Scientist: The target is a DUF1798 family protein from Bacillaceae: MEKYSDVMKQSSALLETVDEGLQHMQTLLKHGKYEATISLFEDIVQAFSTIEKSVLNLPEELLTDDIQSLTGKVRNALDSVVDAYEANRYGSVRELLQFTLLPVYRKWAKELNRTFTLYVVS

The starting binder is: SEEERRAELAGLPPEEQIKVIKETNREFSGDEKKLYGLSDEEFDAMLDEDAEELYELLKAIKAAQ

The two are predicted to dock like this:
Amino acid sequence: MEKYSDVMKQSSALLETVDEGLQHMQTLLKHGKYEATISLFEDIVQAFSTIEKSVLNLPEELLTDDIQSLTGKVRNALDSVVDAYEANRYGSVRELLQFTLLPVYRKWAKELNRTFTLYVVS
Amino acid sequence: SEEERRAELAGLPPEEQIKVIKETNREFSGDEKKLYGLSDEEFDAMLDEDAEELYELLKAIKAAQ
């Protein structure tokens, strides 16, 4: 359906933008610019929510257990980063980003792009 | 229309269907080459593997319907 194709193209572009945002966050944290990352992280959370909404609208046969599990893991990782920010533990934010959020996010993004491909061709 | 595209794809030999899937997946996977530090050859090999897997998955989904 044309409507789903447009949403998937938007979601895929947003996946790339989020990854760029996460990389920018890493750079800022490395240079001790912790306050600058707060607004960026809020934008990333909002973008994740937009993508998550698009995923929930996928046909049921495409909402695999892997997709649902990875979505939950990304959400949990984002929640952990929120907790670290609220505790003013910026070293924890940097560590969570590098070792938890980025790896699970990239796996999730790859599986979503594969799923978007299946939808477009199916 | 989307229905016409599906019918045209299904009428192609398996090798041609995989090629269409590969190029579609390339469109969605363009940033992965940079993210994983892949050469052109490594990225193309990854896309070949993915397209074969997606083709089999597509067949399995259609068979279950």

Colleague: All structures and outcomes here are computed predictions, plausible but unverified by measurement.

Scientist: Does the L57R mutant retain less affinity than the starting binder?

Colleague: Yes, it is predicted to retain far less. Binder Leu57, in helix 3, rests against target Leu118. Arginine probably spoils that nonpolar pairing with its charge, and no reliable bound arrangement emerges.

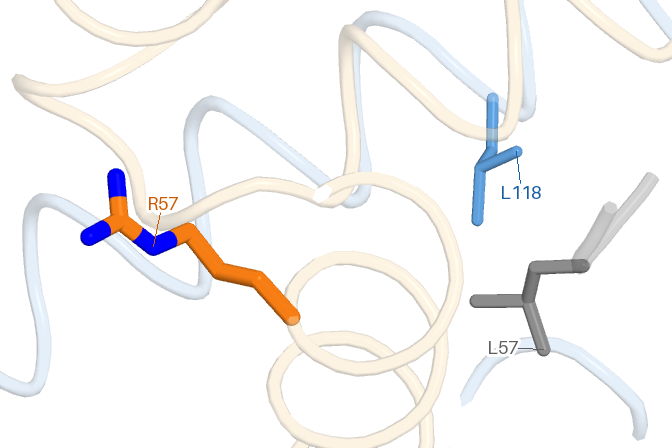
L57R overlaid on the earlier pose near target Leu118, with the old side chain gray, the new one orange and the target blue. The close-ups each come from a single predicted structure, whose polar contacts are dashed; only those that persist from model to model count as bonds in the text.

Scientist: Does E2W leave binding intact?

Colleague: No, it impairs predicted binding. Binder Glu2, in helix 1, only grazes target Met1, Glu2 and Tyr119. The mutant's placement is uncertain, and those faint contacts don't explain the loss.

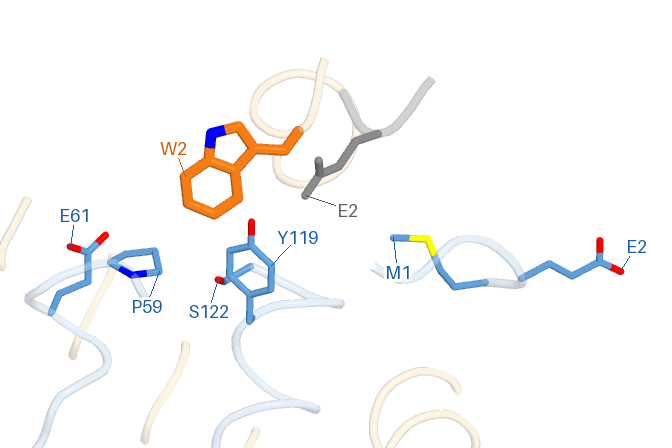
E2W with target Met1, Glu2, Tyr119 and Ser122.

Scientist: Can E2W/I21P out-bind the running best?

Colleague: No, it is predicted to fall far short, with no dependable pose. Binder Ile21 touches target Val121 from helix 2, which proline could distort. Since E2W hurts less alone, the proline likely adds damage.

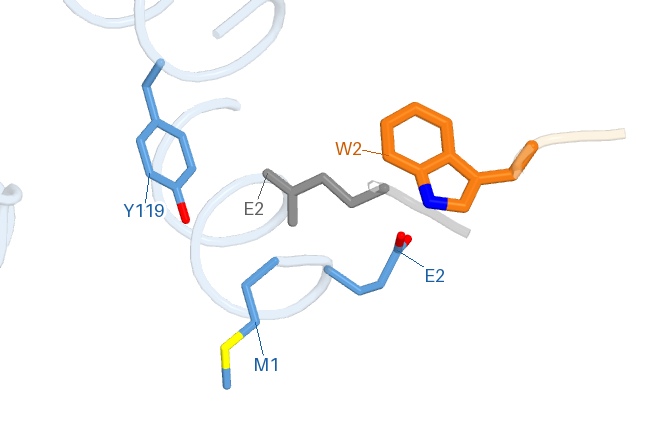
E2W from the double mutant, overlaid on the earlier pose near target Met1, Glu2 and Tyr119.

Scientist: Does T24S enhance binding?

Colleague: No, it sharply reduces modelled binding. Binder Thr24, in helix 2, nestles among target Thr117, Val120 and Val121. Serine keeps the hydroxyl but lacks the methyl group, which probably fills this patch. The mutant's own contacts are uncertain.

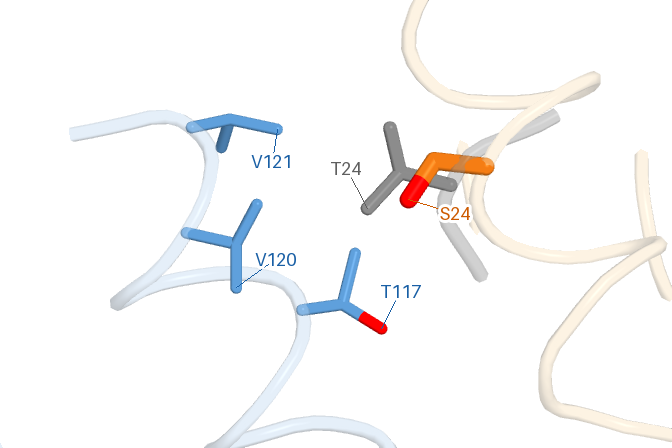
T24S overlaid on the earlier pose beside target Thr117, Val120 and Val121.

Scientist: Would F28S hurt how this binder sticks?

Colleague: Yes, it's predicted to hurt badly. Binder Phe28, in helix 2, sits among target Met8, Lys9, Ser12, Asn113, Phe116, Thr117 and Val120, and its backbone hydrogen-bonds to Asn113. Serine is presumably too small and polar for that pocket, and no convincing complex results.

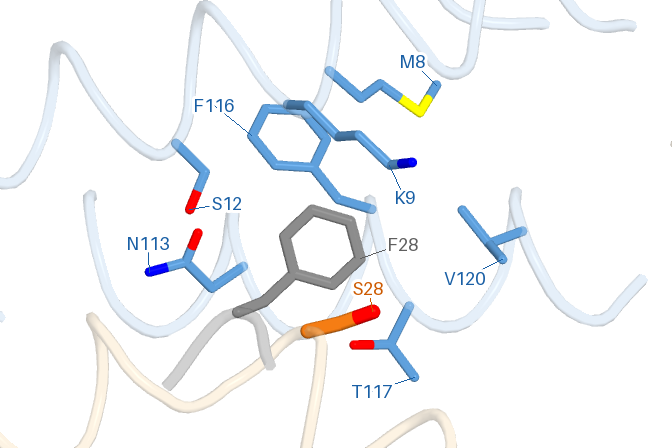
F28S overlaid on the earlier pose amid target Met8, Ser12, Asn113 and Phe116.

Scientist: Does L9F retain less affinity than the running best?

Colleague: No, it is predicted to hold more, so it carries forward. Both side chains reach target Val121 from helix 1, but the ring may cover it more fully. Binder Ile61 also gains contact with target Glu61.

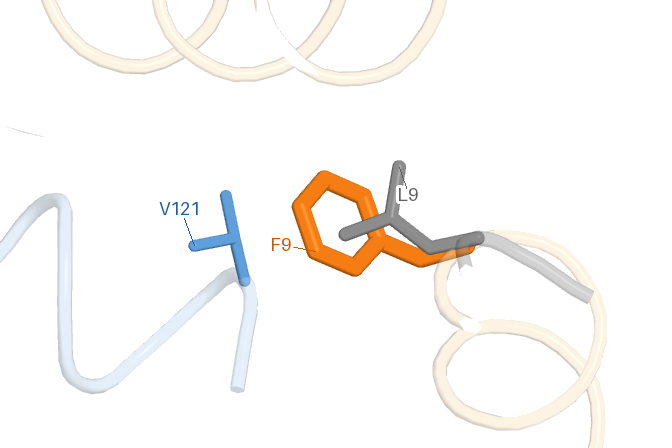
L9F beside target Val121.

Scientist: Does I21R leave binding intact?

Colleague: No, it severely impairs computed binding and leaves the pose unresolved. In the running best, binder Ile21 merely brushes target Thr117 and Val121, which explains little. A long, charged side chain may be hard to accommodate there.

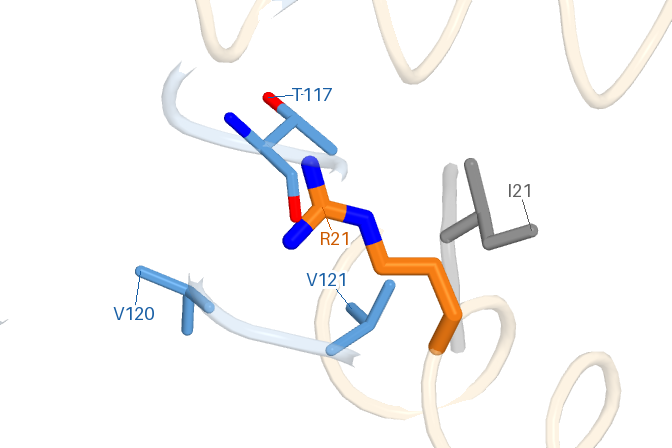
I21R overlaid on the earlier pose near target Thr117, Val120 and Val121.

Scientist: Can T24H out-bind the running best?

Colleague: No, its predicted binding falls short. Histidine keeps threonine's contacts with target Val120 and Val121 but loses Thr117. Taken with serine, this suggests the site prefers a compact, branched side chain.

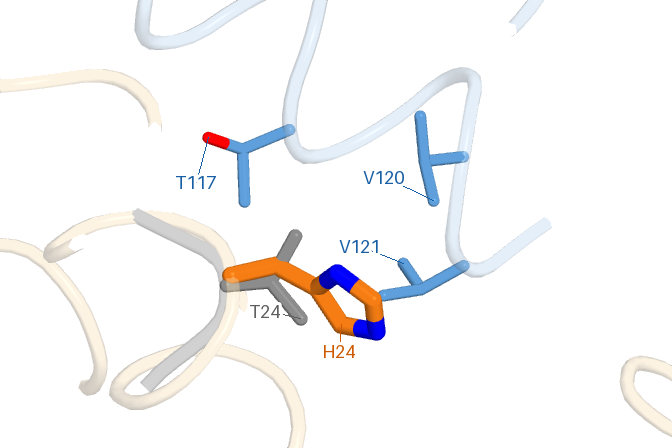
T24H with target Thr117, Val120 and Val121.

Scientist: Does N25Q/D50L enhance binding?

Colleague: No, it greatly reduces predicted binding. In helix 2, binder Gln25 keeps asparagine's hydrogen bond to target Thr117. In helix 3, Leu50 touches target Arg114 but gives up aspartate's salt bridges to Lys110 and Arg114. Binder Glu32 also loses its bridge to Lys110, while binder Arg5 gains contact with target Val120. Lost charge pairing is a plausible cause, though neither mutation is isolated.

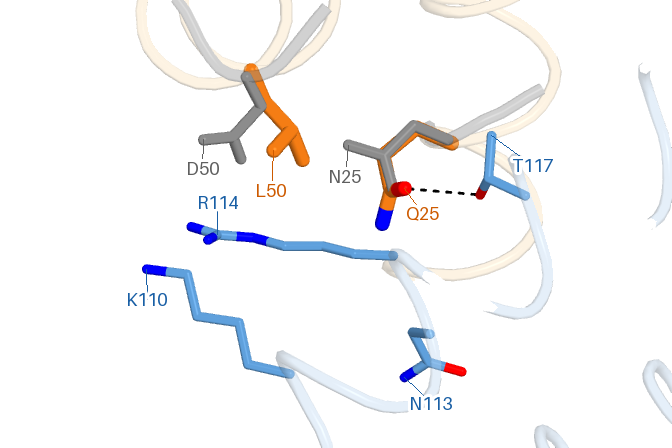
N25Q/D50L with target Lys110, Asn113, Arg114 and Thr117.

Scientist: Would D50H/L54K hurt how the binder sticks?

Colleague: Yes, it's expected to hurt greatly, and no trustworthy pose emerges. Histidine removes the charge behind binder Asp50's salt bridges. Lysine puts a positive charge where binder Leu54, also in helix 3, meets target Arg114, Thr117 and Leu118. Either or both could be responsible.

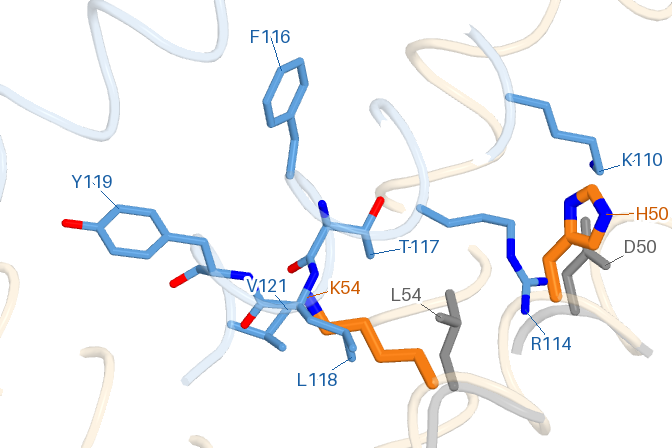
D50H/L54K overlaid on the earlier pose near target Lys110, Arg114, Thr117 and Leu118.

Scientist: Does L35F/E53Y retain less affinity?

Colleague: No, it retains about the same predicted affinity, so the running best stays. At binder position 35, in helix 2, contact shifts from target Arg106 to Asp19. In helix 3, tyrosine lies against target Arg114, replacing glutamate's salt bridge. Binder Asp31 also stops crowding the like-charged target Glu20. Gains and losses may cancel.

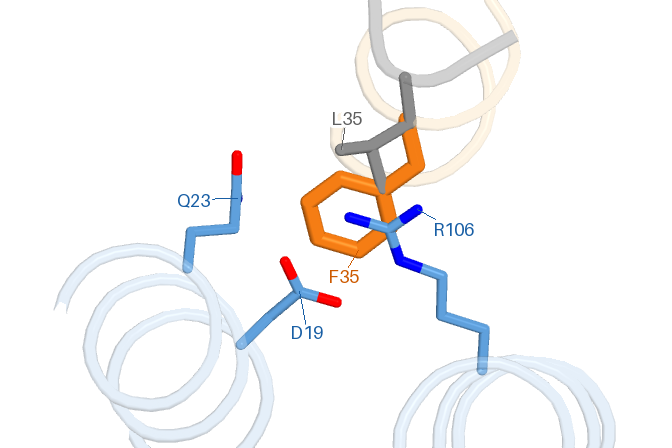
L35F with target Asp19, Gln23 and Arg106.

Scientist: Does F28W leave binding intact?

Colleague: No, modelled binding suffers heavily, and the binder cannot be placed with confidence. Tryptophan may be too bulky for the target pocket around Met8 and Phe116. With serine also faring poorly, the fit seems particular to phenylalanine.

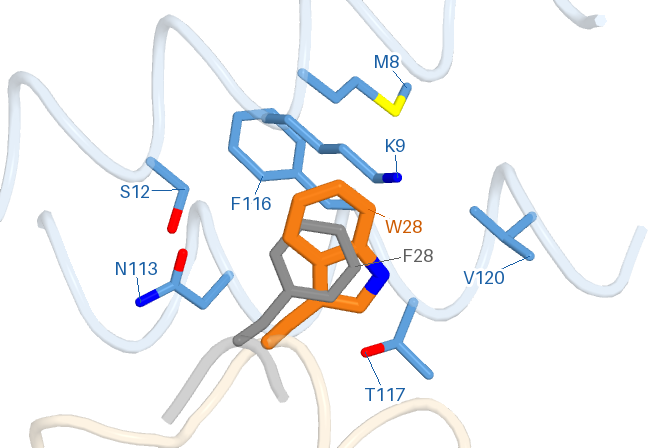
F28W amid target Met8, Ser12, Asn113 and Phe116.

Scientist: Can F9M out-bind the running best?

Colleague: No, it is expected to fall short. Methionine still meets target Val121, so the contacts don't explain the difference. A rigid ring may fit there better than either methionine or leucine.

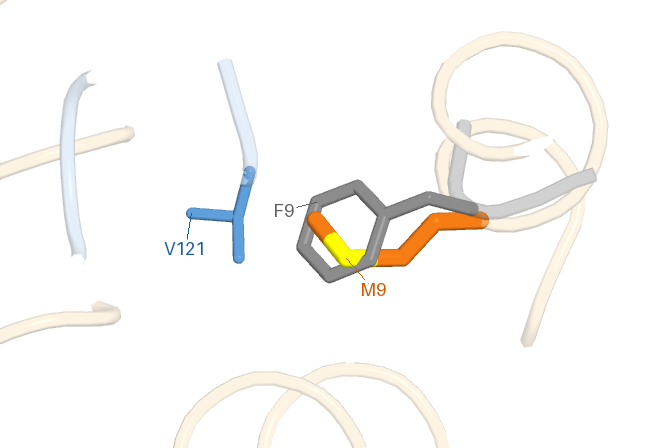
F9M beside target Val121.

Scientist: Does L35W enhance binding?

Colleague: Yes, it enhances predicted binding and joins L9F in the running best. Leucine touches only target Arg106, whereas tryptophan spans Asp19, Arg106 and Ala109 and hydrogen-bonds to Asp19. Its broad ring and NH donor seem suited to this partly polar surface. Binder Phe28 also gains a backbone hydrogen bond to target Ser12.

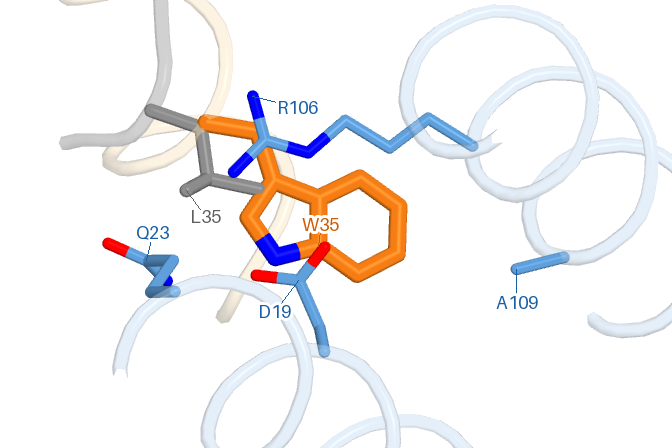
L35W with target Asp19, Gln23, Arg106 and Ala109.

Scientist: Would F28S/W35L hurt how the binder sticks?

Colleague: Yes, it's predicted to hurt severely, leaving the pose in doubt. The binder loses both its pocket-filling ring and its hydrogen-bond donor for target Asp19. The earlier single mutants suggest both losses contribute.

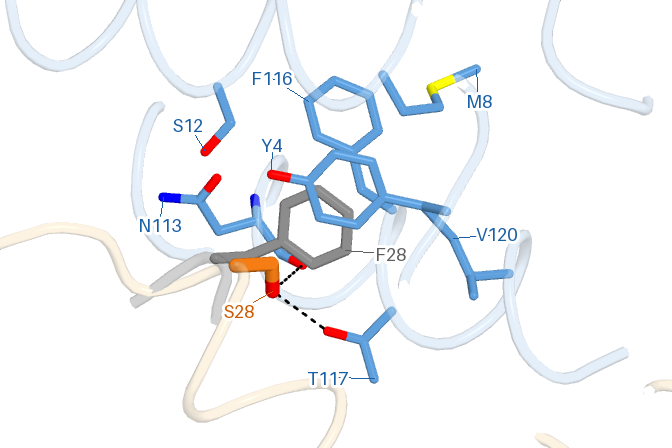
F28S with target Met8, Ser12, Asn113 and Phe116.

Scientist: With Phe9 and Trp35 in the binder, does L57R retain less affinity?

Colleague: Yes, again far less by prediction, with no settled pose. Those aromatic residues apparently cannot compensate for replacing the leucine against target Leu118 with a charged side chain.

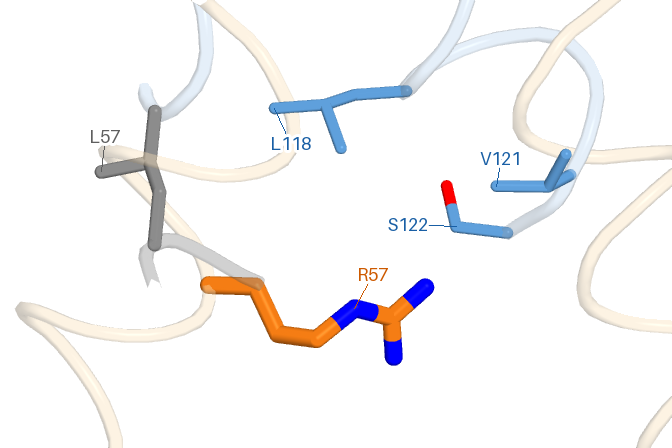
L57R overlaid on the earlier pose near target Leu118, Val121 and Ser122.

Scientist: Does N25L/D31Q leave binding intact?

Colleague: Yes, and it improves computed binding, so both carry forward. Binder Leu25 gives up the hydrogen bond to target Thr117 but still touches it and now reaches Arg114. In helix 2, Gln31 stays against target Glu16 without aspartate's negative charge. Added nonpolar contact, reduced repulsion or both could explain the gain.

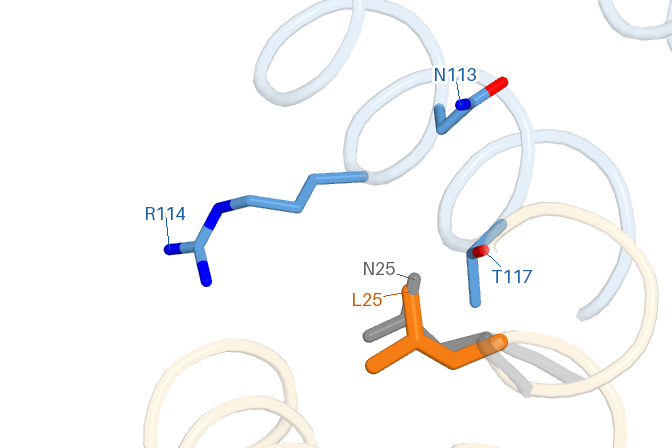
N25L with target Asn113, Arg114 and Thr117.

Scientist: Can T24V out-bind the running best?

Colleague: No, the prediction is roughly a tie, so threonine stays. Valine has a similar branched shape and likewise meets target Thr117, Val120 and Val121. Shape therefore seems to matter more than the hydroxyl.

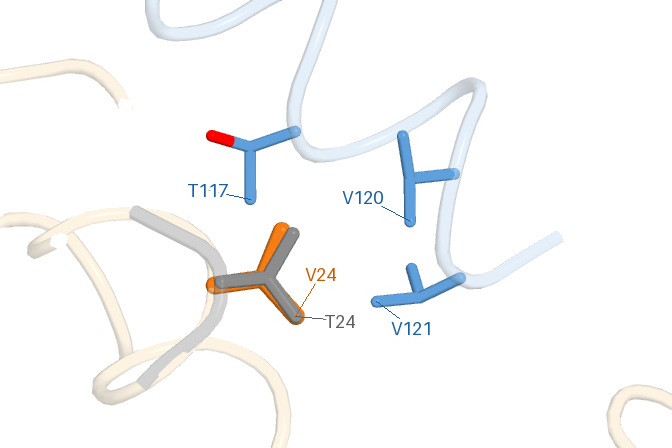
T24V with target Thr117, Val120 and Val121.

Scientist: Which design is best overall?

Colleague: The L9F/N25L/D31Q/L35W mutant, which has a confidently modelled interface and is predicted to bind far better than the start: SEEERRAEFAGLPPEEQIKVIKETLREFSGQEKKWYGLSDEEFDAMLDEDAEELYELLKAIKAAQ

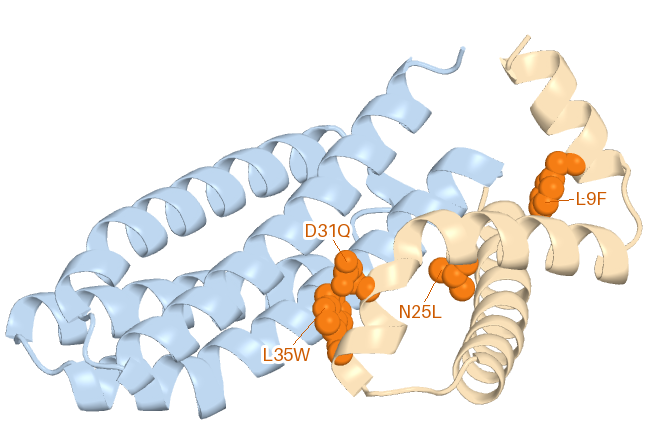
The final complex, with the target pale blue, the binder pale orange and side chains that differ from the start as orange spheres.

Scientist: What does this target want from a binder?

Colleague: The predictions favor a closely fitted, largely nonpolar center. That means binder Phe28 in the pocket by target Met8 and Phe116, threonine or valine at binder position 24, and binder Leu57 against target Leu118. They also favor keeping binder Ile21 and Leu54, though the evidence for Leu54 comes from a double mutant.

Around that center, they favor binder Phe9 against target Val121 and binder Trp35 reaching target Asp19. Leucine at 25 and neutral glutamine at 31 help as a pair. Binder Glu32 and Asp50 appear worth keeping opposite the target's positive Lys110 and Arg114 patch, while binder Glu53 can give way to tyrosine, at least alongside L35F.

In the binder, the predictions disfavor arginine at 21 or 57, proline at 21, tryptophan at 2, and shrinking or enlarging the side chains at 24 and 28.